The target was a bacterial MmcQ-like protein.

Target sequence: MNIEQLRDYCISKKGVTEHFPFDEVTLVFKVMHKMFALVGLNHWENGDQKINLKCNPEKALELRAEFDGVSAGFHMNKKHWNTVLINDSDVSDQLVFQLIDHSYDLVVQGLTKKAKAELENL

Starting minibinder sequence: DDERKKLIEEMKDFIDLMSFQIGQFGGLDKILNRKGLKADKAAKNTLRLLQQGKSKKTVAKAKKKTDKAFKKFKKKVKKVLAREEKKKAQ

Modelled complex:
């Protein structure tokens, strides 16, 4: 999977916007103003192809134990964030998409009732 | 109260993003690292005041300090990344 396929998958989800909050290489995906995915583009061309995703804390520990390609979030709250190595790892493209879905769903579950209703009406 | 809850969650995301930036780029430049840590500290103070239920005026003052520190950090990130790009072009 290349960066354009990853981006297209994230953007295809309802209510998703993409942002560069600091620079031209830190790509953030949000739903209803909440971050669910973060990518360092500067490392993708060098084969360090990673996405940072929110995860249920118990599921995060299980994934890290099961997959070499899943680790605690790089300099992020390790309870809630995983770093997922894409390509050249034991994490399949299908699992990457499932973990993106999980992160998106967690963020949506945590939205206010007003924000959830706005999202549902998009 | 919903407005406060929304601001708390937004500030938590901001702190996570700041931490990521400091970890990724802080080693490239001592001034960048210092500005990042200053912005991070200001953001954590704003979050603390929000969680303590402080007045809108108190929170707004802390948020202004956070925004000012972040603006300085962001400007330095841009300069440092431009410098690193120029090194690759040599």
């Amino acid at each position: 999977m290349n960066i354009e396929q990853l981006r297209d998958y994230c953007i295809s989800k309802k209510g998703v916007t993409e942002h560069f909050p600091f620079d031209e290489v830190t790509l953030v995906f949000k739903v209803m103003h909440k971050m669910f995915a973060l990518v360092g583009l500067n490392h993708w061309e060098n084969g360090d192809q990673k996405i940072n995703l929110k995860c249920n804390p118990e599921k995060a520990l299980e994934l890290r134990a099961e997959f070499d390609g899943v680790s605690a979030g790089f300099h992020m709250n390790k309870k809630h964030w995983n770093t997922v190595l894409i390509n050249d790892s034991d994490v399949s493209d299908q699992l990457v998409f499932q973990l993106i879905d999980h992160s998106y769903d967690l963020v949506v579950q945590g939205l206010t009732k007003k924000a959830k209703a706005e999202l549902e009406n998009l | 109260d919903d407005e406060r809850k929304k601001l708390i969650e937004e500030m938590k995301d901001f702190i996570d993003l700041m931490s990521f930036q400091i970890g990724q780029f802080g080693g490239l430049d001592k001034i960048l690292n210092r500005k990042g840590l200053k912005a991070d500290k200001a953001a954590k103070n704003t979050l603390r005041l929000l969680q303590q239920g402080k007045s809108k005026k108190t929170v707004a003052k802390a948020k202004k300090k956070t925004d000012k520190a972040f603006k300085k950090f962001k400007k330095k990130v841009k300069k440092v990344l431009a410098r690193e790009e120029k090194k690759k072009a040599q």

All structures and outcomes described here came from computational prediction, and none was measured in an experiment.

## Variant 1: E10→D

Under E10→D, the predicted interface became neither stronger nor weaker. E10, in the binder's first helix, had no consistent contact with the target, and the shorter aspartate only grazed target H33 and K34. The substitution kept the negative charge at a peripheral position, which probably explained the small effect. The starting design remained the current lead.

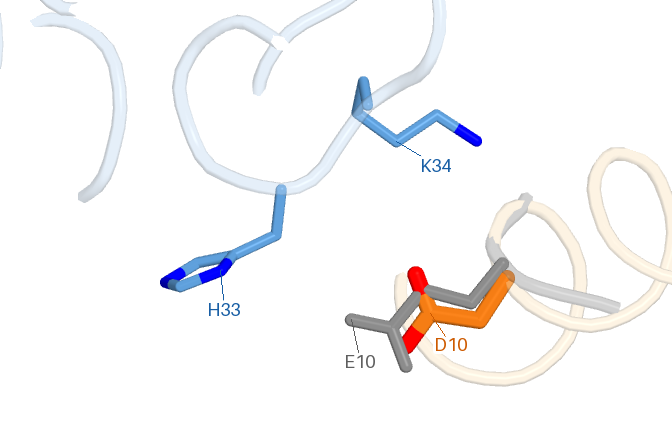
E10→D is shown near target H33 and K34, with the old side chain in gray, the new one in orange and target residues in blue. These views use one predicted model apiece and draw its polar contacts as dashes; the description keeps to bonds found in a majority of the models.

## Variant 2: F20→K and F25→L

In predicted binding, F20→K with F25→L was a large step backward from the current lead. Both positions lay in binder helix 1. F20 had rested against target T26, L38, F74 and M76, a mostly nonpolar patch, while F25 had only brushed target D23, V25, T26 and N42.

The variant could not be placed reliably on the target. Putting a charged lysine into that patch was the likelier cause, although the paired substitutions did not allow either to be blamed alone. Neither was kept.

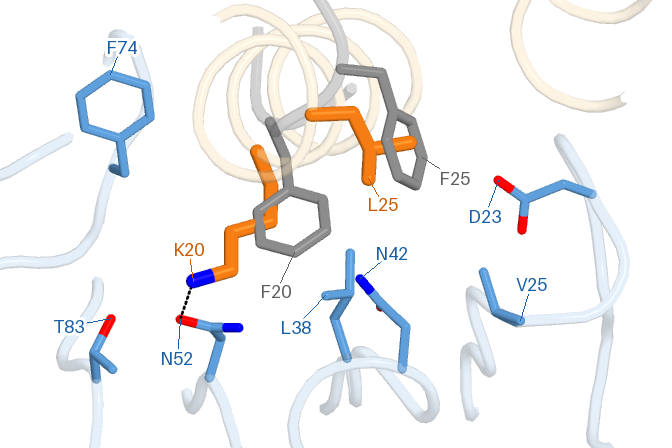
F20→K and F25→L are shown with target residues including D23, V25, L38, N42 and F74.

## Variant 3: D16→W

D16→W was flagged for a possible loss of predicted affinity. The aspartate, in binder helix 1, had formed a hydrogen bond with W81 on a target strand, and with tryptophan there was no dependable binding pose. A carboxylate can accept a hydrogen bond from an indole NH, a role that a second tryptophan cannot fill, and the larger ring may also have crowded the site. D16 was retained.

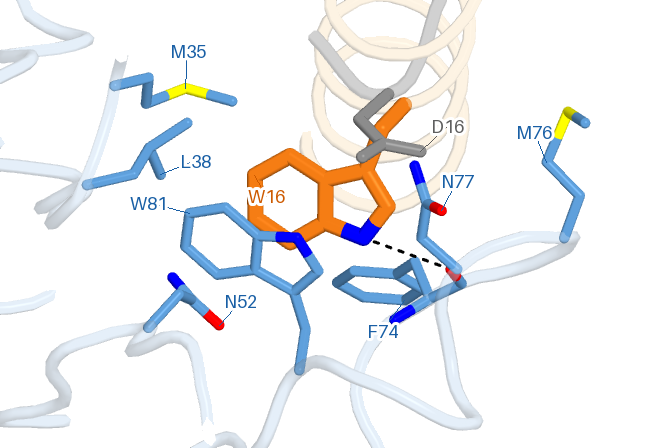
D16→W is shown with target W81 and nearby residues including M35, M76 and N77.

## Variant 4: Q24→S

The computed outcome of Q24→S was no real change in binding. Q24, in binder helix 1, had made only glancing contact with target T26, G40, N42, H43 and F74. Serine was similarly loose against target H43, F74 and H75, while binder F25 settled against target N42. The glutamine apparently contributed little in this design, so shortening it cost little. The current lead stayed as it was.

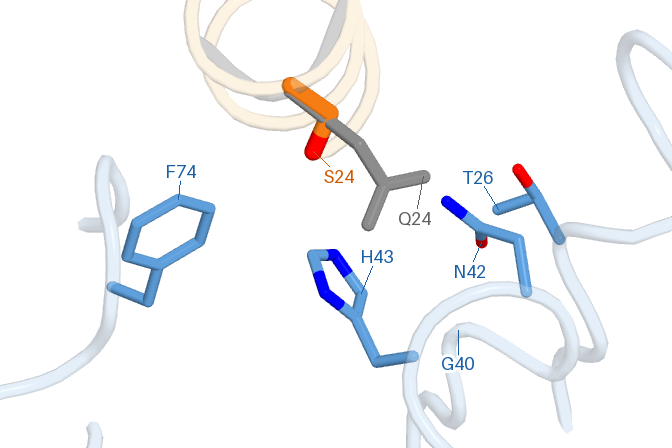
Q24→S is shown with target T26, G40, N42, H43 and F74.

## Variant 5: F73→Y

Carrying F73→Y, the binder was predicted to bind better than the current lead. Both rings, at this position in binder helix 3, lay against F22 in a target loop, so tyrosine preserved the aromatic contact while adding a hydroxyl.

Elsewhere, binder Q24 gained a hydrogen bond to target N42 and binder F25 came to rest against the same residue, while binder K74 lost its hydrogen bond to the backbone of target P21. The hydroxyl had no evident partner on the target, so the benefit may have come from a small adjustment in how the binder sat. This variant became the current lead.

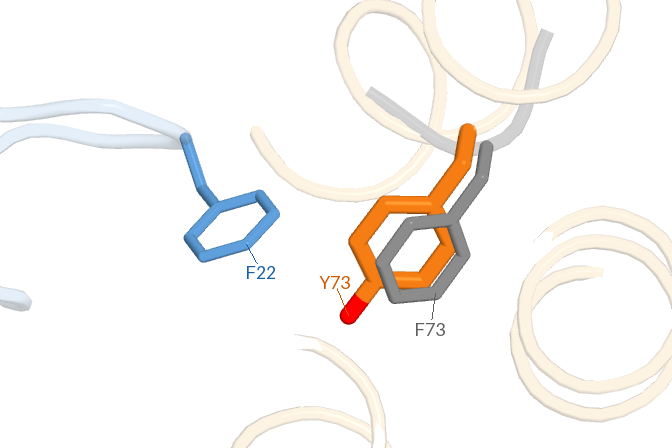
F73→Y is shown beside target F22.

## Variant 6: D13→H

With D13→H, modelled engagement with the target faded sharply. D13, in binder helix 1, had lain against target M35, hydrogen-bonded to its backbone and formed a salt bridge with target K54. The histidine variant yielded no trustworthy pose.

A compact carboxylate can pair with a lysine and accept a backbone hydrogen bond at once. Histidine, bulkier and lacking the negative charge, probably could not do both jobs. The substitution was dropped.

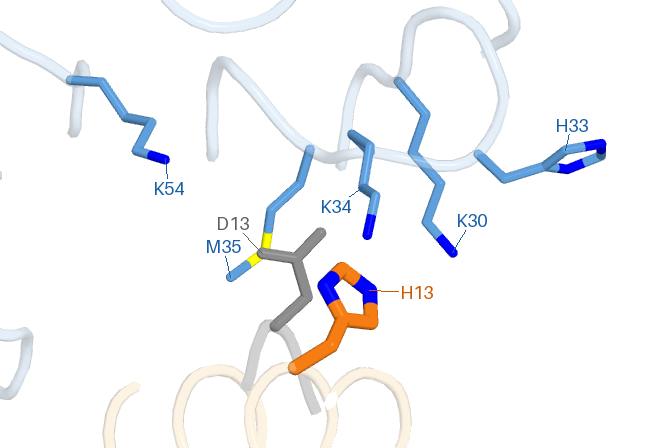
D13→H is shown with target K30, H33, K34, M35 and K54.

## Variant 7: E85→N

E85→N left the predicted interface about as strong as before. E85, in binder helix 3, had been close to the target's own E45, a potentially repulsive pairing. Asparagine removed that charge and made no stable contact of its own. Any repulsion was presumably too mild to matter, and the current lead kept E85.

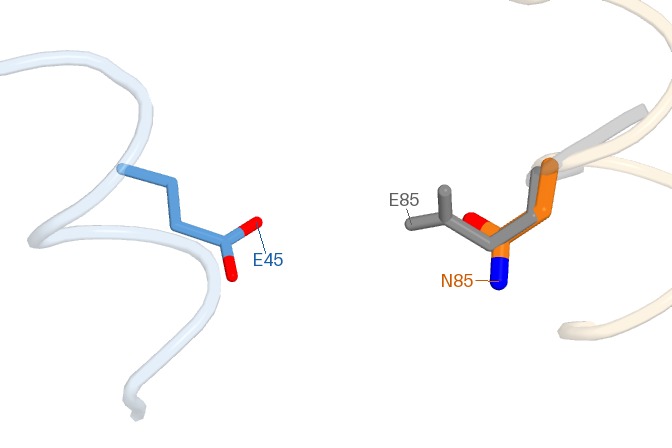
E85→N is shown near target E45.

## Variant 8: F20→Y

In computed binding, F20→Y was an improvement over the current lead. Tyrosine kept the ring's contacts with target T26, L38, F74 and M76, and its backbone formed a new hydrogen bond with the backbone of target H75. Binder L17 lost its contact with target L38, and binder Q24 and F25 lost theirs with target N42.

The new bond did not involve the tyrosine hydroxyl. A plausible reading was that the slightly larger side chain still fitted the nonpolar patch while seating helix 1 more favorably against the target's H75 loop. Y20 was carried forward alongside Y73.

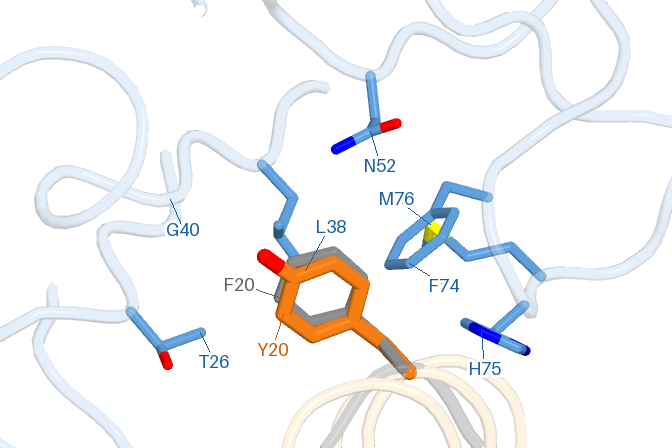
F20→Y is shown with target residues including T26, L38, F74, H75 and M76.

## Variant 9: Y20→T

Y20→T raised a flag for a large loss of predicted affinity. Threonine kept contact with target L38, reached N52 and hydrogen-bonded to N77, but gave up target T26, F74 and M76 and the backbone bond to H75.

The binder also shifted on the target. Its D16 and S19 picked up target N77 and its L17 met target P21, while binder E9 lost its packing and backbone hydrogen bond with target K34, and binder D13 lost its bond to the target M35 backbone. The new contacts did not appear to compensate, suggesting that the ring helped hold the whole helix in register. Y20 stayed.

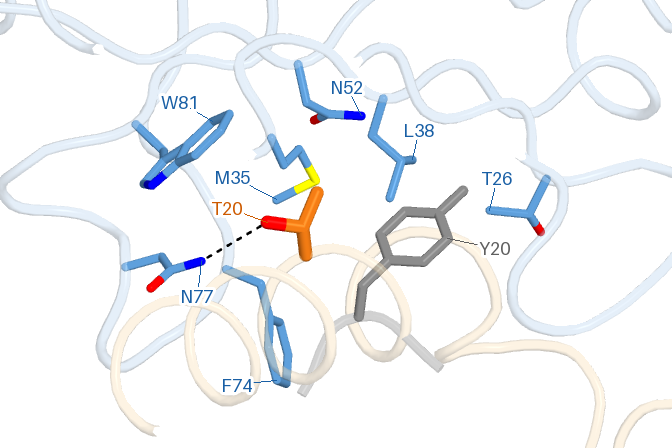
Y20→T is shown with target residues including T26, L38, N52, F74 and N77.

## Variant 10: Q24→E

The predicted result of Q24→E was a gain in binding. In the current lead, binder Q24 had hydrogen-bonded to target H43 and leaned on H43 and F74. Glutamate let go of F74 but kept both interactions with H43 and added a hydrogen bond to target N42. The backbone of binder G23 also gained a bond to target H75, while that of binder E9 lost one to target K34.

Glutamate has the reach of glutamine but ends in two acceptor oxygens, which may have suited the neighboring donors of N42 and H43. E24 joined the current lead.

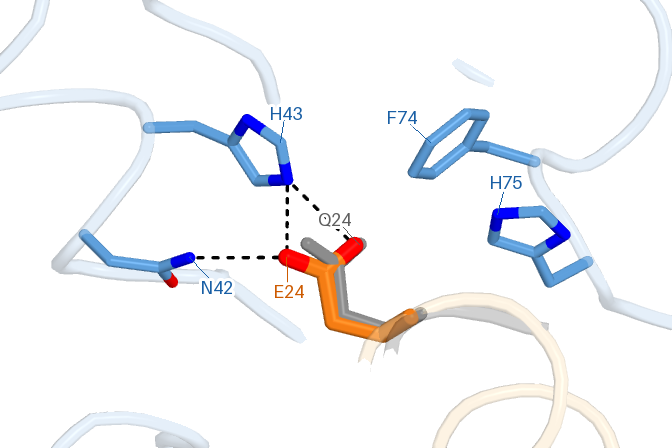
Q24→E is shown with target N42, H43, F74 and H75.

## Variant 11: L81→V

With L81→V, the binder's predicted binding was impaired relative to the current lead. L81, in binder helix 3, had sat against target loop residue D23. Valine touched both target D23 and V25, yet binder Q21 lost its hydrogen bond to D23. The longer leucine may have helped position D23 for that bond, which would explain why an added contact brought no benefit. L81 was kept.

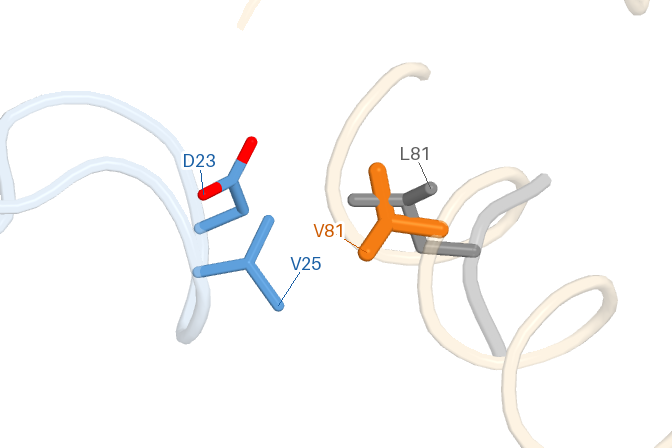
L81→V is shown with target D23 and V25.

## Variant 12: E85→R

The E85→R variant's modelled engagement with the target remained steady. Neither glutamate nor arginine made a lasting contact from this helix 3 position, although binder E9 regained its backbone hydrogen bond to target K34. Reversing the charge produced no salt bridge with target E45. Together with the asparagine result, this suggested that position 85 lay outside the working interface. The substitution was not adopted.

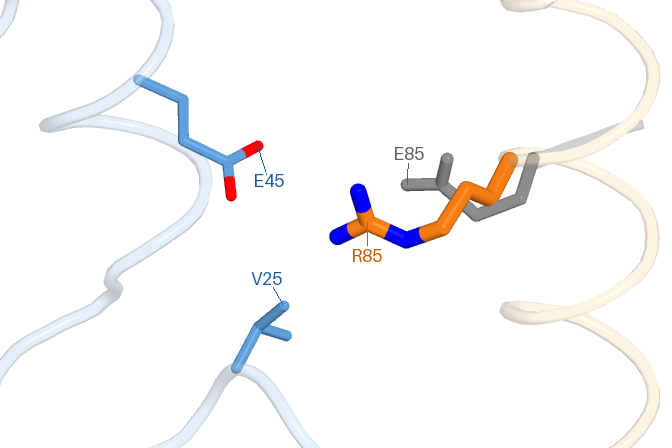
E85→R is shown with target V25 and E45.

## Variant 13: E9→D and F70→G

Under E9→D and F70→G together, the predicted interface became stronger. In binder helix 1, aspartate kept the packing and salt bridge that glutamate had made with target K34. In helix 3, glycine removed a ring that had lain against target F22 and left only marginal contact. Binder K5 gained a contact with target T112, and binder D13 lost a salt bridge to target K34.

These contacts did not readily explain the gain, especially as glycine generally destabilizes helices. Neither substitution was tried alone, so neither could take the credit. Both entered the current lead.

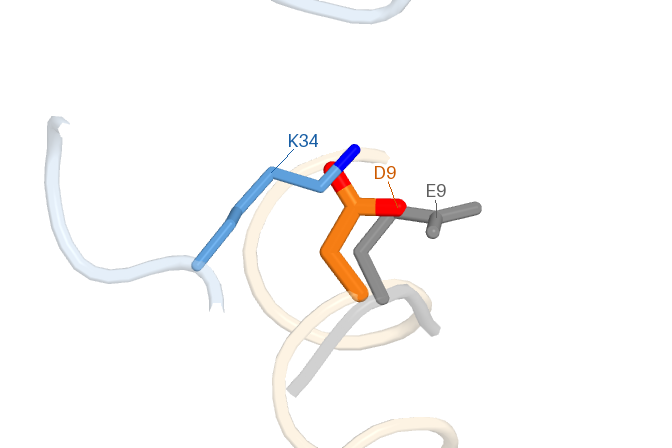
E9→D is shown beside target K34.

## Variant 14: L81→P

For predicted binding, L81→P was a step backward from the current lead. Proline lost the leucine's contact with target D23, and binder Q21 again lost its hydrogen bond to that residue. Proline may also have distorted helix 3, but the loss shared with valine pointed to a role for leucine in supporting the bond between Q21 and D23. The current lead was unchanged.

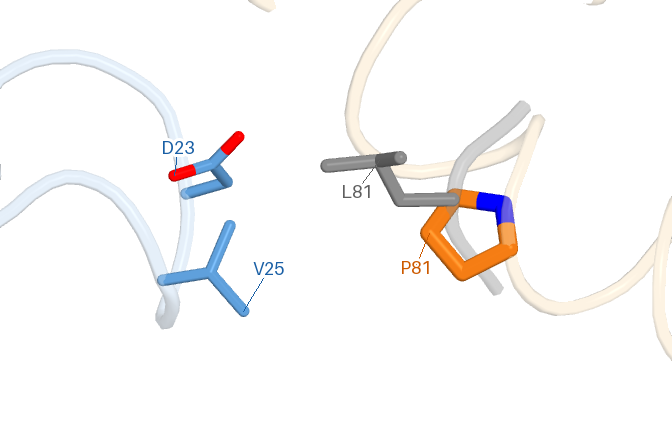
L81→P is shown with target D23 and V25.

## Variant 15: Y20→S

Y20→S was flagged for a possible drop in computed affinity. Serine preserved the backbone hydrogen bond with target H75 but lost the packing against target T26, L38, F74 and M76, and binder E24 lost its bond to target N42. The backbone bond alone therefore seemed insufficient without a ring on the patch.

The penalty was smaller than with threonine, perhaps because serine lacks the branching that can strain a helix, though the two were tried in different leads. Y20 was retained.

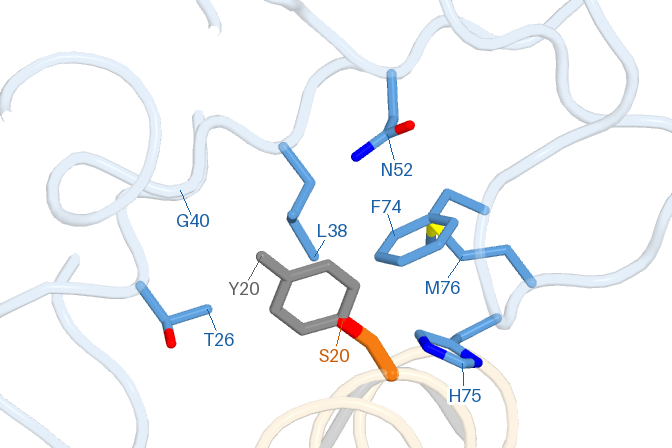
Y20→S is shown with target residues including T26, L38, F74, H75 and M76.

## Variant 16: Y20→K and E24→H

With Y20→K and E24→H, predicted engagement with the target fell steeply. Binder Y20 had covered the nonpolar patch and bonded to the target H75 backbone, while binder E24 had hydrogen-bonded to target N42 and H43. No reliable pose emerged once both were replaced. The result resembled that of the earlier pair containing K20, but lysine was never tried alone, and losing the carboxylate at position 24 may have contributed. Neither substitution was kept.

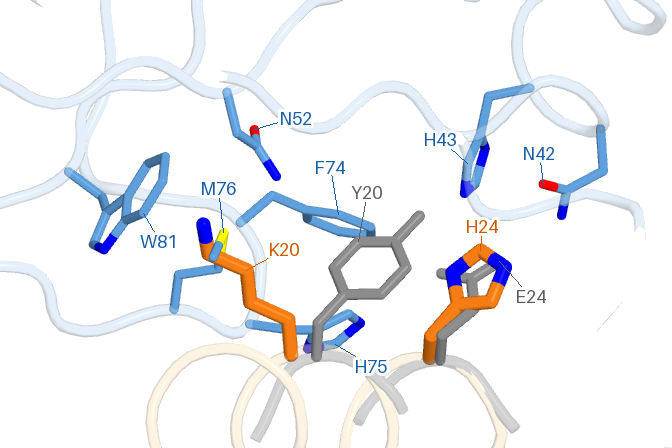
Y20→K and E24→H are laid onto the earlier design's pose, with target residues including N42, H43, F74, H75 and M76.

## The best design

Variant 13 ranked highest overall, carrying E9→D, F20→Y, Q24→E, F70→G and F73→Y. Its predicted binding was far better than that of the starting design, and its interface was modelled with confidence.

Final sequence: DDERKKLIDEMKDFIDLMSYQIGEFGGLDKILNRKGLKADKAAKNTLRLLQQGKSKKTVAKAKKKTDKAGKKYKKKVKKVLAREEKKKAQ

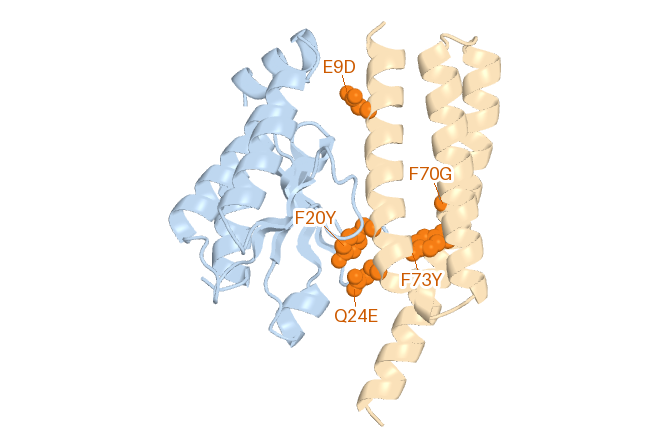
The final complex is shown with the target in pale blue, the binder in pale orange and the side chains that differ from the start as orange spheres.

## What the predictions favored

Binder helix 1 carried most of the modelled interface. The predictions favored an aromatic ring at position 20, tyrosine over phenylalanine, against target T26, L38, F74 and M76. Around it they favored acidic side chains: D13 for target K54 and the M35 backbone, D16 for target W81, and E24 for target N42 and H43. Either acid at binder position 9 paired with target K34.

The target loop containing F22 and D23 was the other main site. Binder F14, M18, Q21, Y73, K74 and V77 surrounded F22, with tyrosine preferred to phenylalanine at 73. Leucine at binder position 81 suited target D23, apparently by supporting its hydrogen bond with binder Q21. Glycine at 70 was favored only as part of a pair with D9, and the substitutions tried at 10 and 85 made little difference.

The predictions argued against small polar residues at binder position 20, and probably lysine too, as well as histidine at 13, tryptophan at 16, and valine or proline at 81.